# Side-chain replacements in a nanobody against a Trichococcus pathogenicity locus protein

The target is the Pathogenicity locus protein of Trichococcus, possibly a single domain of it.

Target sequence: MNDLQKIPGVGPKMAADLQFLGINRIEDLRDKDPMELYERLCRMTGHRQDPCVLYVFRCAVYYATEKNPEPDKLKWWNWKTEAEPVLSCQKKGDDGNPKKG

Starting nanobody, numbered sequentially along the chain: QVKLQQSGGGLVQPGGSLRLSCAASESVPGFNVMGWYRQAPGNQRELVATINNGGNAYYADSVKGRFTISRDNAKNTVYLQMNNLEPGDTAVYYCNLLIDLPGGGYERYWGQGTQVTVSS

In silico complex, binder last:
Amino acid sequence: MNDLQKIPGVGPKMAADLQFLGINRIEDLRDKDPMELYERLCRMTGHRQDPCVLYVFRCAVYYATEKNPEPDKLKWWNWKTEAEPVLSCQKKGDDGNPKKG
Amino acid sequence: QVKLQQSGGGLVQPGGSLRLSCAASESVPGFNVMGWYRQAPGNQRELVATINNGGNAYYADSVKGRFTISRDNAKNTVYLQMNNLEPGDTAVYYCNLLIDLPGGGYERYWGQGTQVTVSS
């Protein structure tokens, strides 16, 4: 199993996207800006990614950085800004996302 | 000033195969992706496949299972093996190199384009 898949919200597809970005181990995330990672993925794949990807990246950087993580901050859907609806993430069926409903 | 030299392409019948090559004029230090975009008449240029310098690849849904991208870092060359070609694959294929820069930003380079035509 990929080390990255220990991160909440990161399944096989998200781990592959992170590896595509050059993130191969959890510690590679510690100096990364989640928005910059998201923009790189959009740029390198040639299209805008689902906003859930950004939420997962925010959670992942926190997970990789925080020594005493707060349980609520390990829930990637809590990293949404108020302007981004949660329902769009559910439509993707993203690997590593919590199952909904 | 990295230059990309493409080769390959041509006319093929549906179901056929082609292999495209693209060589960069110099090695690129640091993280980068090389790959292929394509543009059919009247359409915007779209991603086909890309591969980073570590060998991780990304494919457009329309080509998954039919195309394989590979990379030889020693030769600064990327290859696209295109199998089971369909008329919808007809386009000019452009090699692309995208380089992440230290301190943020990026550079993008394009090859000259190679026509691929799938017609009976």

All structures and binding effects were computed rather than measured, and may be mistaken.

## 1. T50F

The first trial replaced T50, in the binder's CDR2, which packed against the target's helical F20. Predicted affinity after T50F stood below that of the starting design, which remained the reference. No reliable pose emerged. A phenyl ring is much larger than threonine and may not have fitted beside F20.

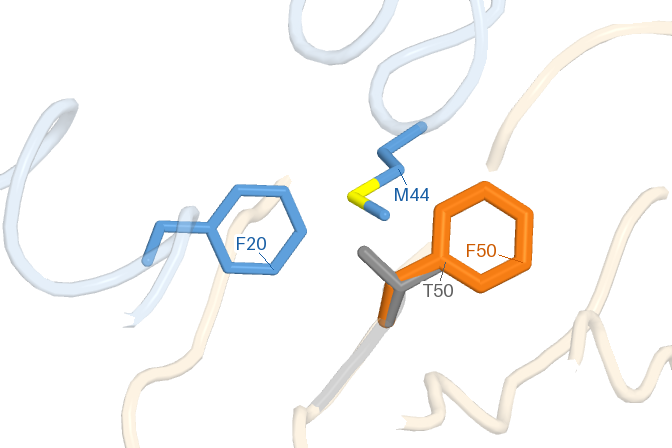
T50F overlaid on the earlier pose near target F20 and M44, with the old side chain gray, the new one orange and target residues blue. Each close-up shows one of several predicted models, with close polar atoms joined by dashes; the text goes by what most predictions agree on, which may be fewer bonds.

## 2. F31L + D100G + Y106D

In CDR1, F31 lay against target L21, G22 and M44. In CDR3, D100 formed salt bridges with target R40 and R43, and Y106 rested on R43. Given these replacements, predicted binding dropped sharply. The complex could not be modelled with confidence. Two aromatic rings and the existing salt bridges were removed together, so no single loss could be blamed.

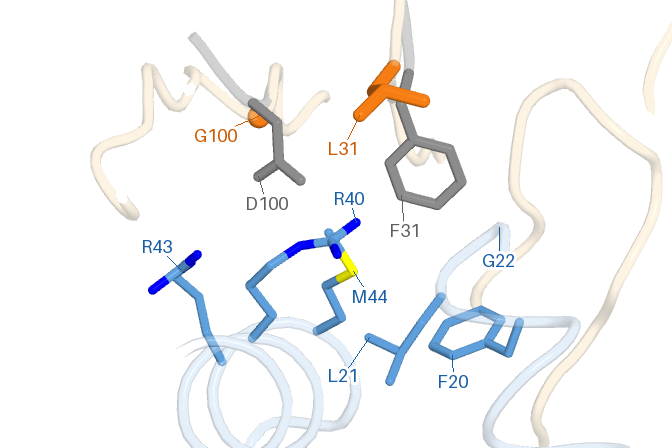
F31L and D100G overlaid on the earlier pose, with target L21, G22, R40, R43 and M44.

## 3. G54E

The binder's G54, in CDR2, had no stable contact with the target. For predicted binding, G54E was strongly beneficial, and the variant became the reference. E54 formed a hydrogen bond with N24 in a target loop, while the binder's framework residue Y37 gained packing against target G46. The glutamate probably supplied the reach and the hydrogen-bond acceptor needed to engage an amide that glycine had left unused.

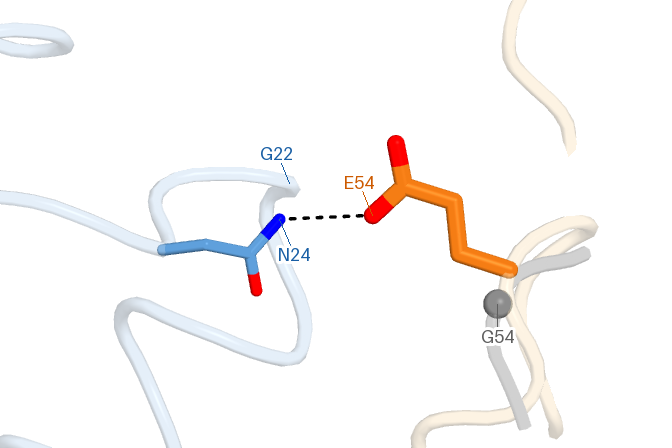
G54E beside target G22 and N24.

## 4. D100E

The binder's D100 paired with R40 and R43 on a target helix. Introducing D100E was predicted to weaken binding greatly, and the reference was kept. No dependable pose was obtained. Because the charge was conserved, the extra methylene may have placed the carboxylate poorly in this particular background.

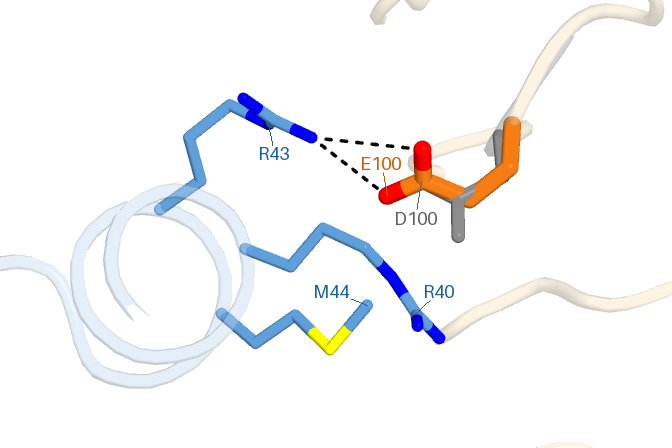
D100E with target R40, R43 and M44.

## 5. F31L + N52D + Y58S

The binder's F31 packed on target L21, G22 and M44, its N52 hydrogen-bonded to the backbone of Q19 and F20, and its Y58 covered F20 and T45. Modelled affinity after these replacements stood far below that of the reference. The pose was uncertain. Aspartate cannot donate a hydrogen bond as asparagine does, and leucine and serine offer less packing surface than the rings, but these possible causes were not separated.

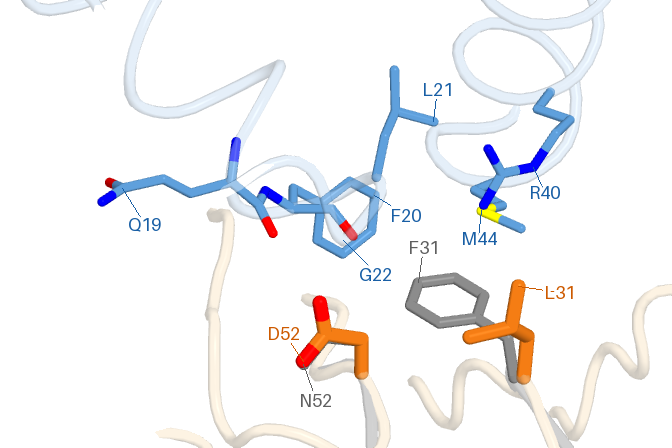
F31L and N52D overlaid on the earlier pose, with target Q19, F20, L21, G22 and M44.

## 6. Y106N

The binder's Y106 lay against target R43. With Y106N, computed binding fell steeply. N106 still packed on R43, so the contacts alone did not explain the loss. A broad aromatic face may suit arginine better than a small amide does.

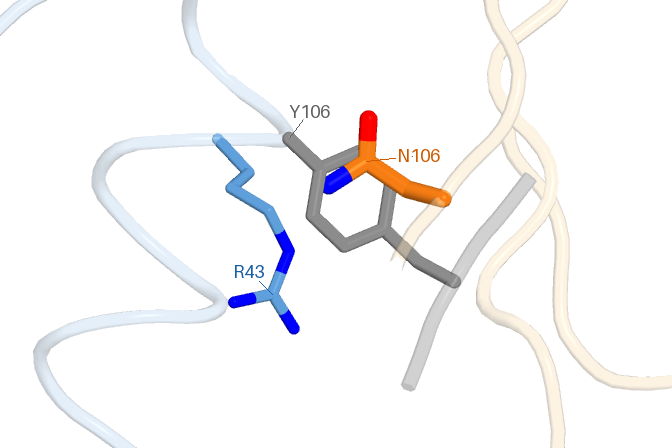
Y106N beside target R43.

## 7. V33L + N56S + D100G

V33 of CDR1 packed on target F20 and M44, N56 of CDR2 touched target Q19, and D100 paired with the target's R40 and R43. The combination was highly detrimental to predicted binding. It yielded no trustworthy pose. Loss of the carboxylate was a plausible cause, although crowding by leucine or the shorter reach of serine could also have contributed.

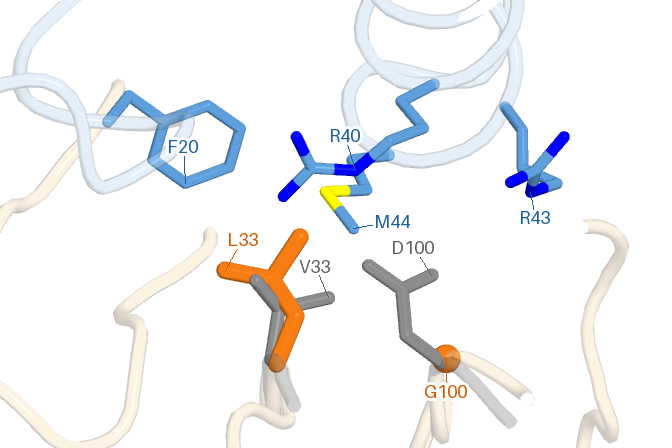
V33L and D100G overlaid on the earlier pose, with target F20, R40, R43 and M44.

## 8. V33I + N56D + Y58W

The binder's V33 and Y58 both met target F20, with V33 also on M44 and Y58 on T45, while its N56 lay on Q19. Introducing the three replacements was expected to weaken binding substantially. The binder's placement was unresolved. Two larger side chains may have overfilled the space around F20, or the new charge may have been unsuitable near target D17.

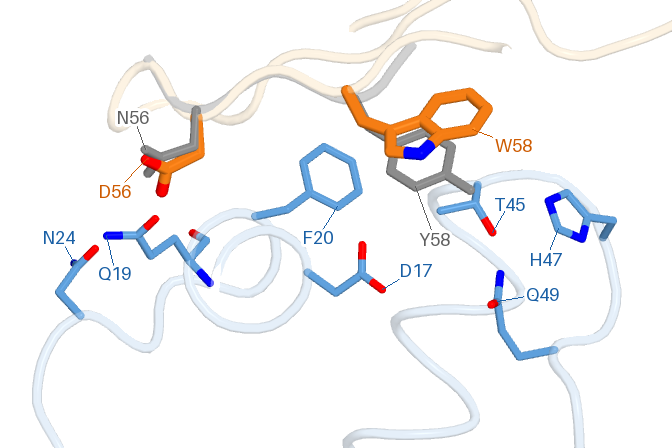
Y58W and N56D overlaid on the earlier pose, with target D17, Q19, F20 and T45.

## 9. A57W

A57, in the binder's CDR2, only grazed target F20. Predicted affinity after A57W stood far below that of the reference. W57 made no persistent contact with the target, leaving the result unexplained by contacts. Its bulk may have disturbed the neighbouring CDR2 residues.

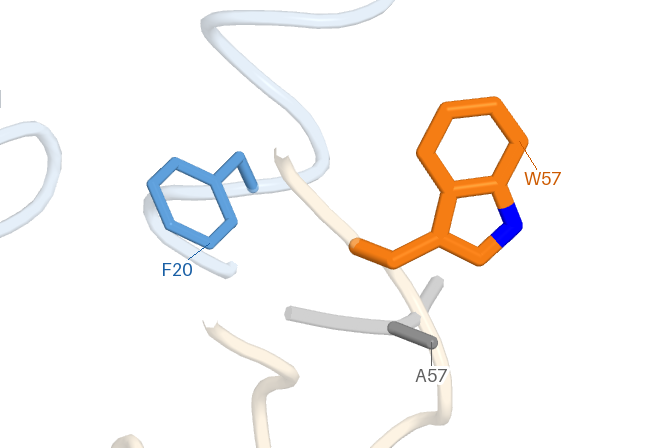
A57W near target F20.

## 10. R108D

R108, in the binder's CDR3, donated a hydrogen bond to the backbone of target R43. Given R108D, modelled binding dropped markedly. No credible pose was found. The replacement both removed that bond and reversed the charge, and a carboxylate may have been poorly tolerated near the target's backbone carbonyl.

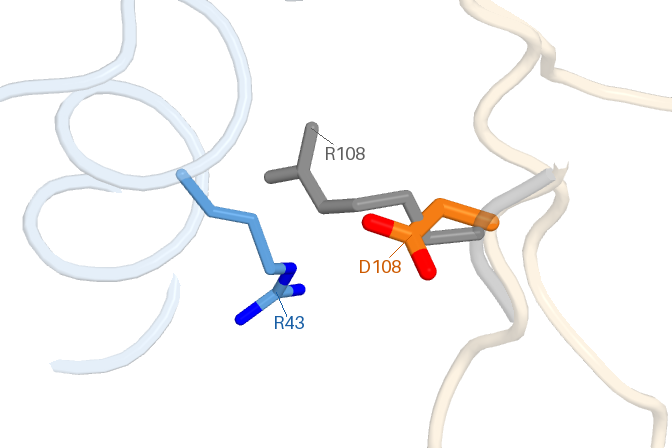
R108D overlaid on the earlier pose beside target R43.

## 11. D100E + Y106F + R108Q

All three CDR3 residues engaged target R43: D100 through a salt bridge, as it also did R40, Y106 through packing, and R108 through the backbone. For predicted binding, the set was severely detrimental. The modelled pose was unreliable. D100E alone had already caused a large loss in this background, so little could be inferred about the other two replacements.

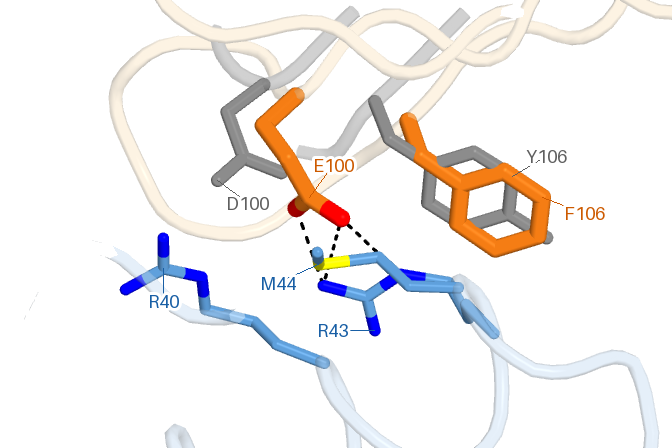
D100E and Y106F with target R40, R43 and M44.

## 12. Y106L

This trial returned to the binder's Y106 and its packing on target R43. Introducing Y106L was predicted to weaken binding considerably. The complex had no well-defined pose. Since neither polar asparagine nor aliphatic leucine could stand in for tyrosine, the site probably favored its flat ring, which can stack against a guanidinium group, and perhaps its hydroxyl.

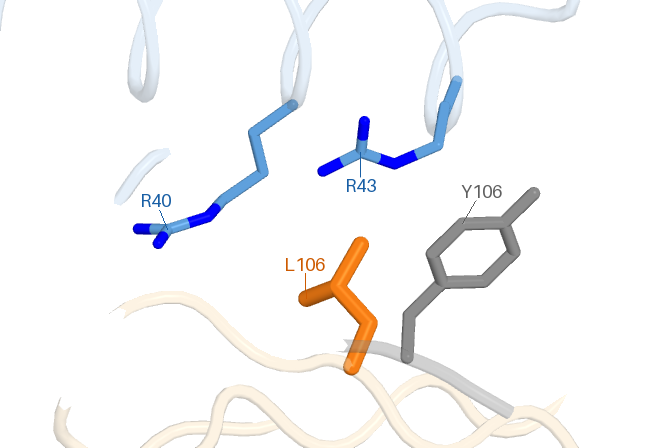
Y106L near target R40 and R43.

## 13. F31W + N56G + L98S

The binder's F31 contacted target L21, G22 and M44, its N56 contacted Q19, and L98 of CDR3 packed on R43 and M44. Computed affinity after these replacements stood far below that of the reference.

The pose shifted. W31 now lay on target R40, R43 and M44, while G56 only brushed F20 and M44, and S98 scarcely reached R43. The binder's V33 and T50 left F20, and N52 lost its bond to the Q19 backbone. Instead, T50 hydrogen-bonded to the backbone of target M44, and N52 and Y58 packed on that methionine. These new contacts apparently did not compensate for the weaker hold around F20, though no one replacement could be held responsible.

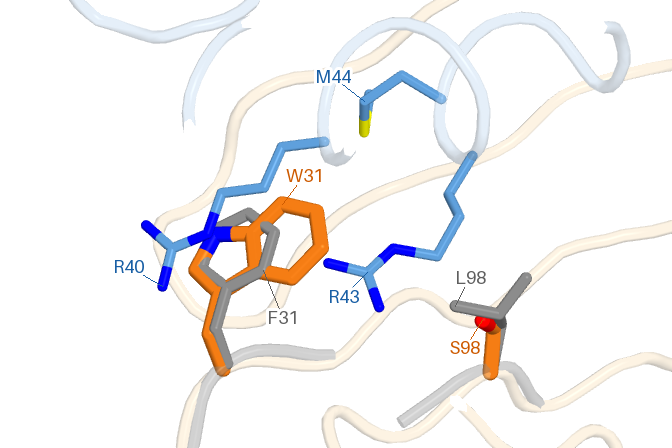
F31W and L98S with target R40, R43 and M44, the old binder overlaid on the new pose.

## 14. Y58L + D100E + G105E

The binder's Y58 packed on target F20 and T45, D100 paired with target R40 and R43, and G105 of CDR3 had no lasting contact. Given these replacements, predicted binding rose, and the variant became the reference.

L58 packed on target A16 and F20. E100 retained the salt bridges and added packing on M44, while E105 stayed clear of the target. The binder's N52 gained packing on F20, and F31 lost its contact with G22. Leucine may have fitted the nonpolar helix surface more closely, but no variant isolated its effect. The contrast with trial 4 suggested that the effect of glutamate at position 100 depended on the accompanying replacements.

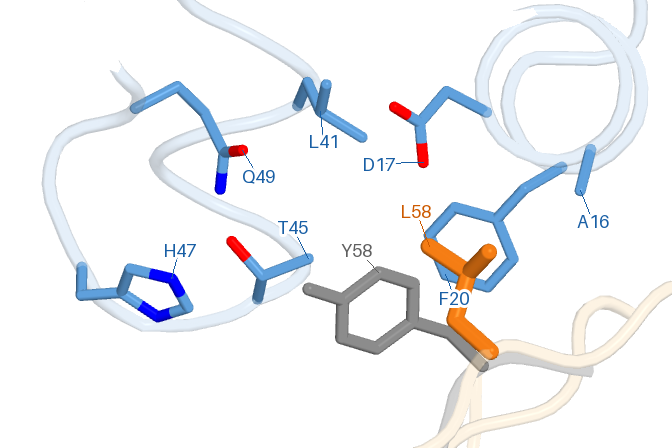
Y58L with target A16, F20 and T45.

## 15. E100F

The binder's E100 formed salt bridges with target R40 and R43 and packed on M44. For modelled binding, E100F was strongly detrimental. No convincing pose resulted. Phenylalanine could in principle pack on methionine or arginine, but it probably could not make up for the lost charge pairing.

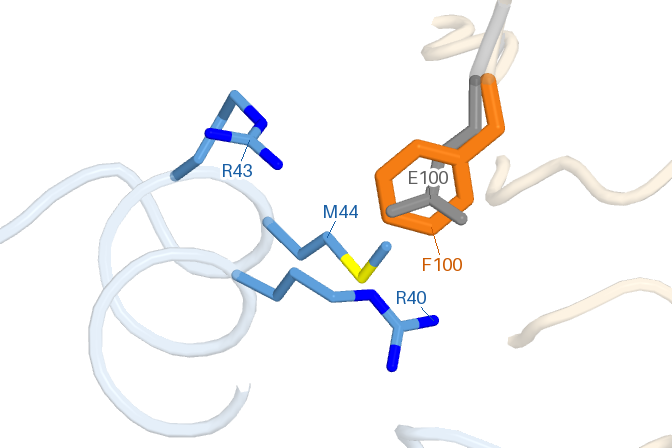
E100F overlaid on the earlier pose, with target R40, R43 and M44.

## 16. E100W

The same binder glutamate, lying against target R40, R43 and M44, was next replaced with tryptophan. Introducing E100W was expected to weaken binding greatly. The pose was again indeterminate. Together, the two aromatic replacements suggested that the arginine pair favored an acidic partner over a large ring.

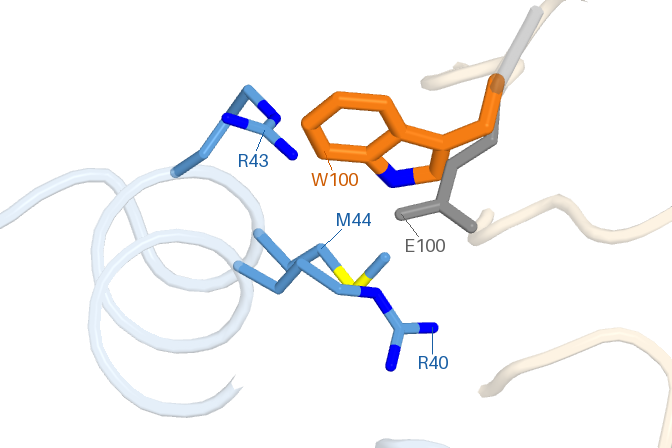
E100W overlaid on the earlier pose, with target R40, R43 and M44.

## 17. F31Y + T50R + L58V

The binder's F31 rested on target L21 and M44, its T50 on F20, and its L58 on A16 and F20. Predicted affinity after these replacements stood far below that of the reference. The binder could not be placed reliably. A long, charged arginine beside F20 was a likely liability, although the added hydroxyl at position 31 and the shorter valine were not tested separately.

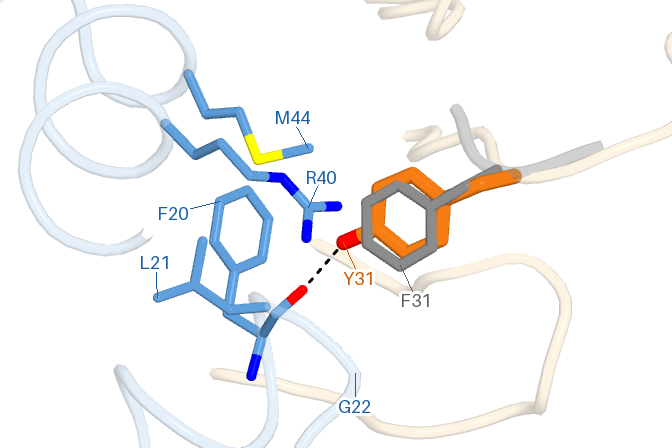
F31Y with target F20, L21, G22, R40 and M44.

## 18. R108Q

The binder's R108 still hydrogen-bonded to the backbone of target R43. Given R108Q, predicted binding rose, and this variant became the reference. Q108 had no regular contact with the target, but the binder's F31 regained target G22 and E100 gained packing on R40. Removing a positive charge near the target's arginines may have let the binder settle more closely. The backbone bond thus appeared dispensable, and the loss with R108D more likely reflected the aspartate itself.

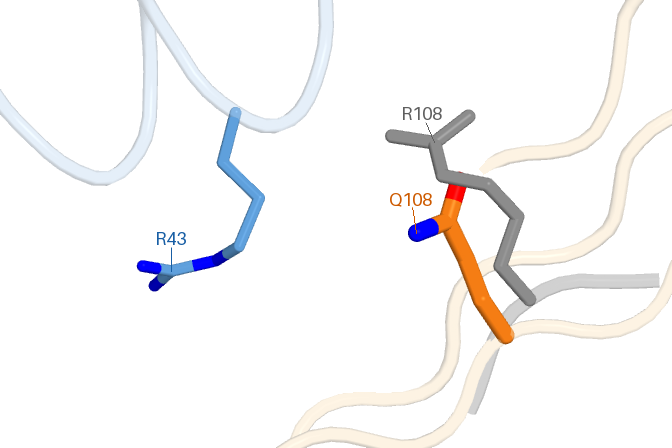
R108Q near target R43.

## 19. T50I

The binder's T50 packed on target F20. For predicted binding, T50I was detrimental, and the reference was retained. I50 kept F20 and also reached target T45. However, the binder's F31 lost G22, and Y37 gave up its packing and backbone hydrogen bond at target G46, bonding to the M44 backbone instead. As with phenylalanine, the larger side chain may have unsettled the surrounding fit.

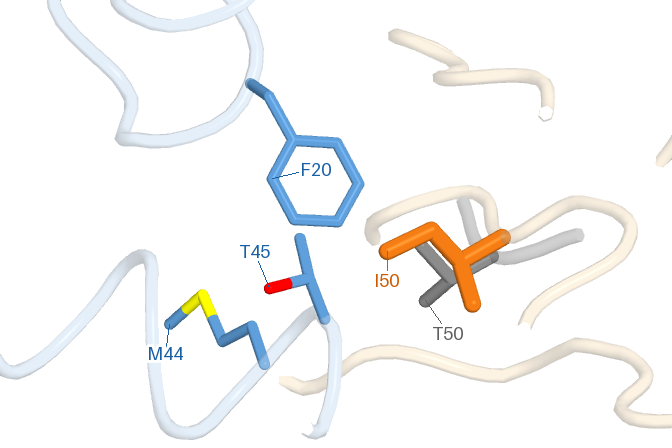
T50I with target F20, M44 and T45.

## The final design and the target's preferences

The best design was that of trial 18, carrying G54E + Y58L + D100E + G105E + R108Q. Its interface was modelled with confidence, and its predicted binding was far better than that of the starting nanobody.

Final sequence: QVKLQQSGGGLVQPGGSLRLSCAASESVPGFNVMGWYRQAPGNQRELVATINNEGNALYADSVKGRFTISRDNAKNTVYLQMNNLEPGDTAVYYCNLLIELPGGEYEQYWGQGTQVTVSS

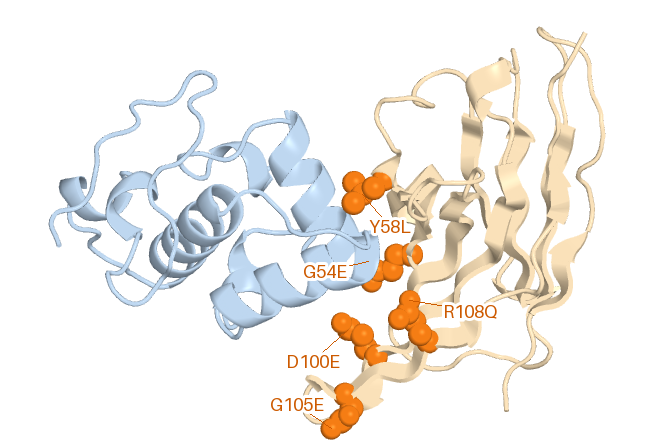
The final complex, with the target pale blue, the binder pale orange and side chains that differ from the start as orange spheres.

The predictions favored close, mostly nonpolar packing around target F20 and M44, supplied by the binder's F31, V33, L58 and L98, with a compact threonine at position 50. Framework residues Y37 and L47 extended this surface to target T45, with Y37 also bonding to G46. At the polar edge, the models favored glutamate at binder position 54 for target N24, and retained asparagines at 52 and 56 for the backbone around Q19.

Opposite target R40 and R43, the predictions favored an acid at binder position 100, with aspartate or glutamate suiting different backgrounds, together with tyrosine at 106 and neutral glutamine at 108. They disfavored larger side chains at 50, tryptophan at 57, aromatic rings at 100, asparagine or leucine at 106, and aspartate at 108. Preferences at positions 31, 33, 52, 56, 58, 98 and 105 were less certain, because these were only ever changed in combination.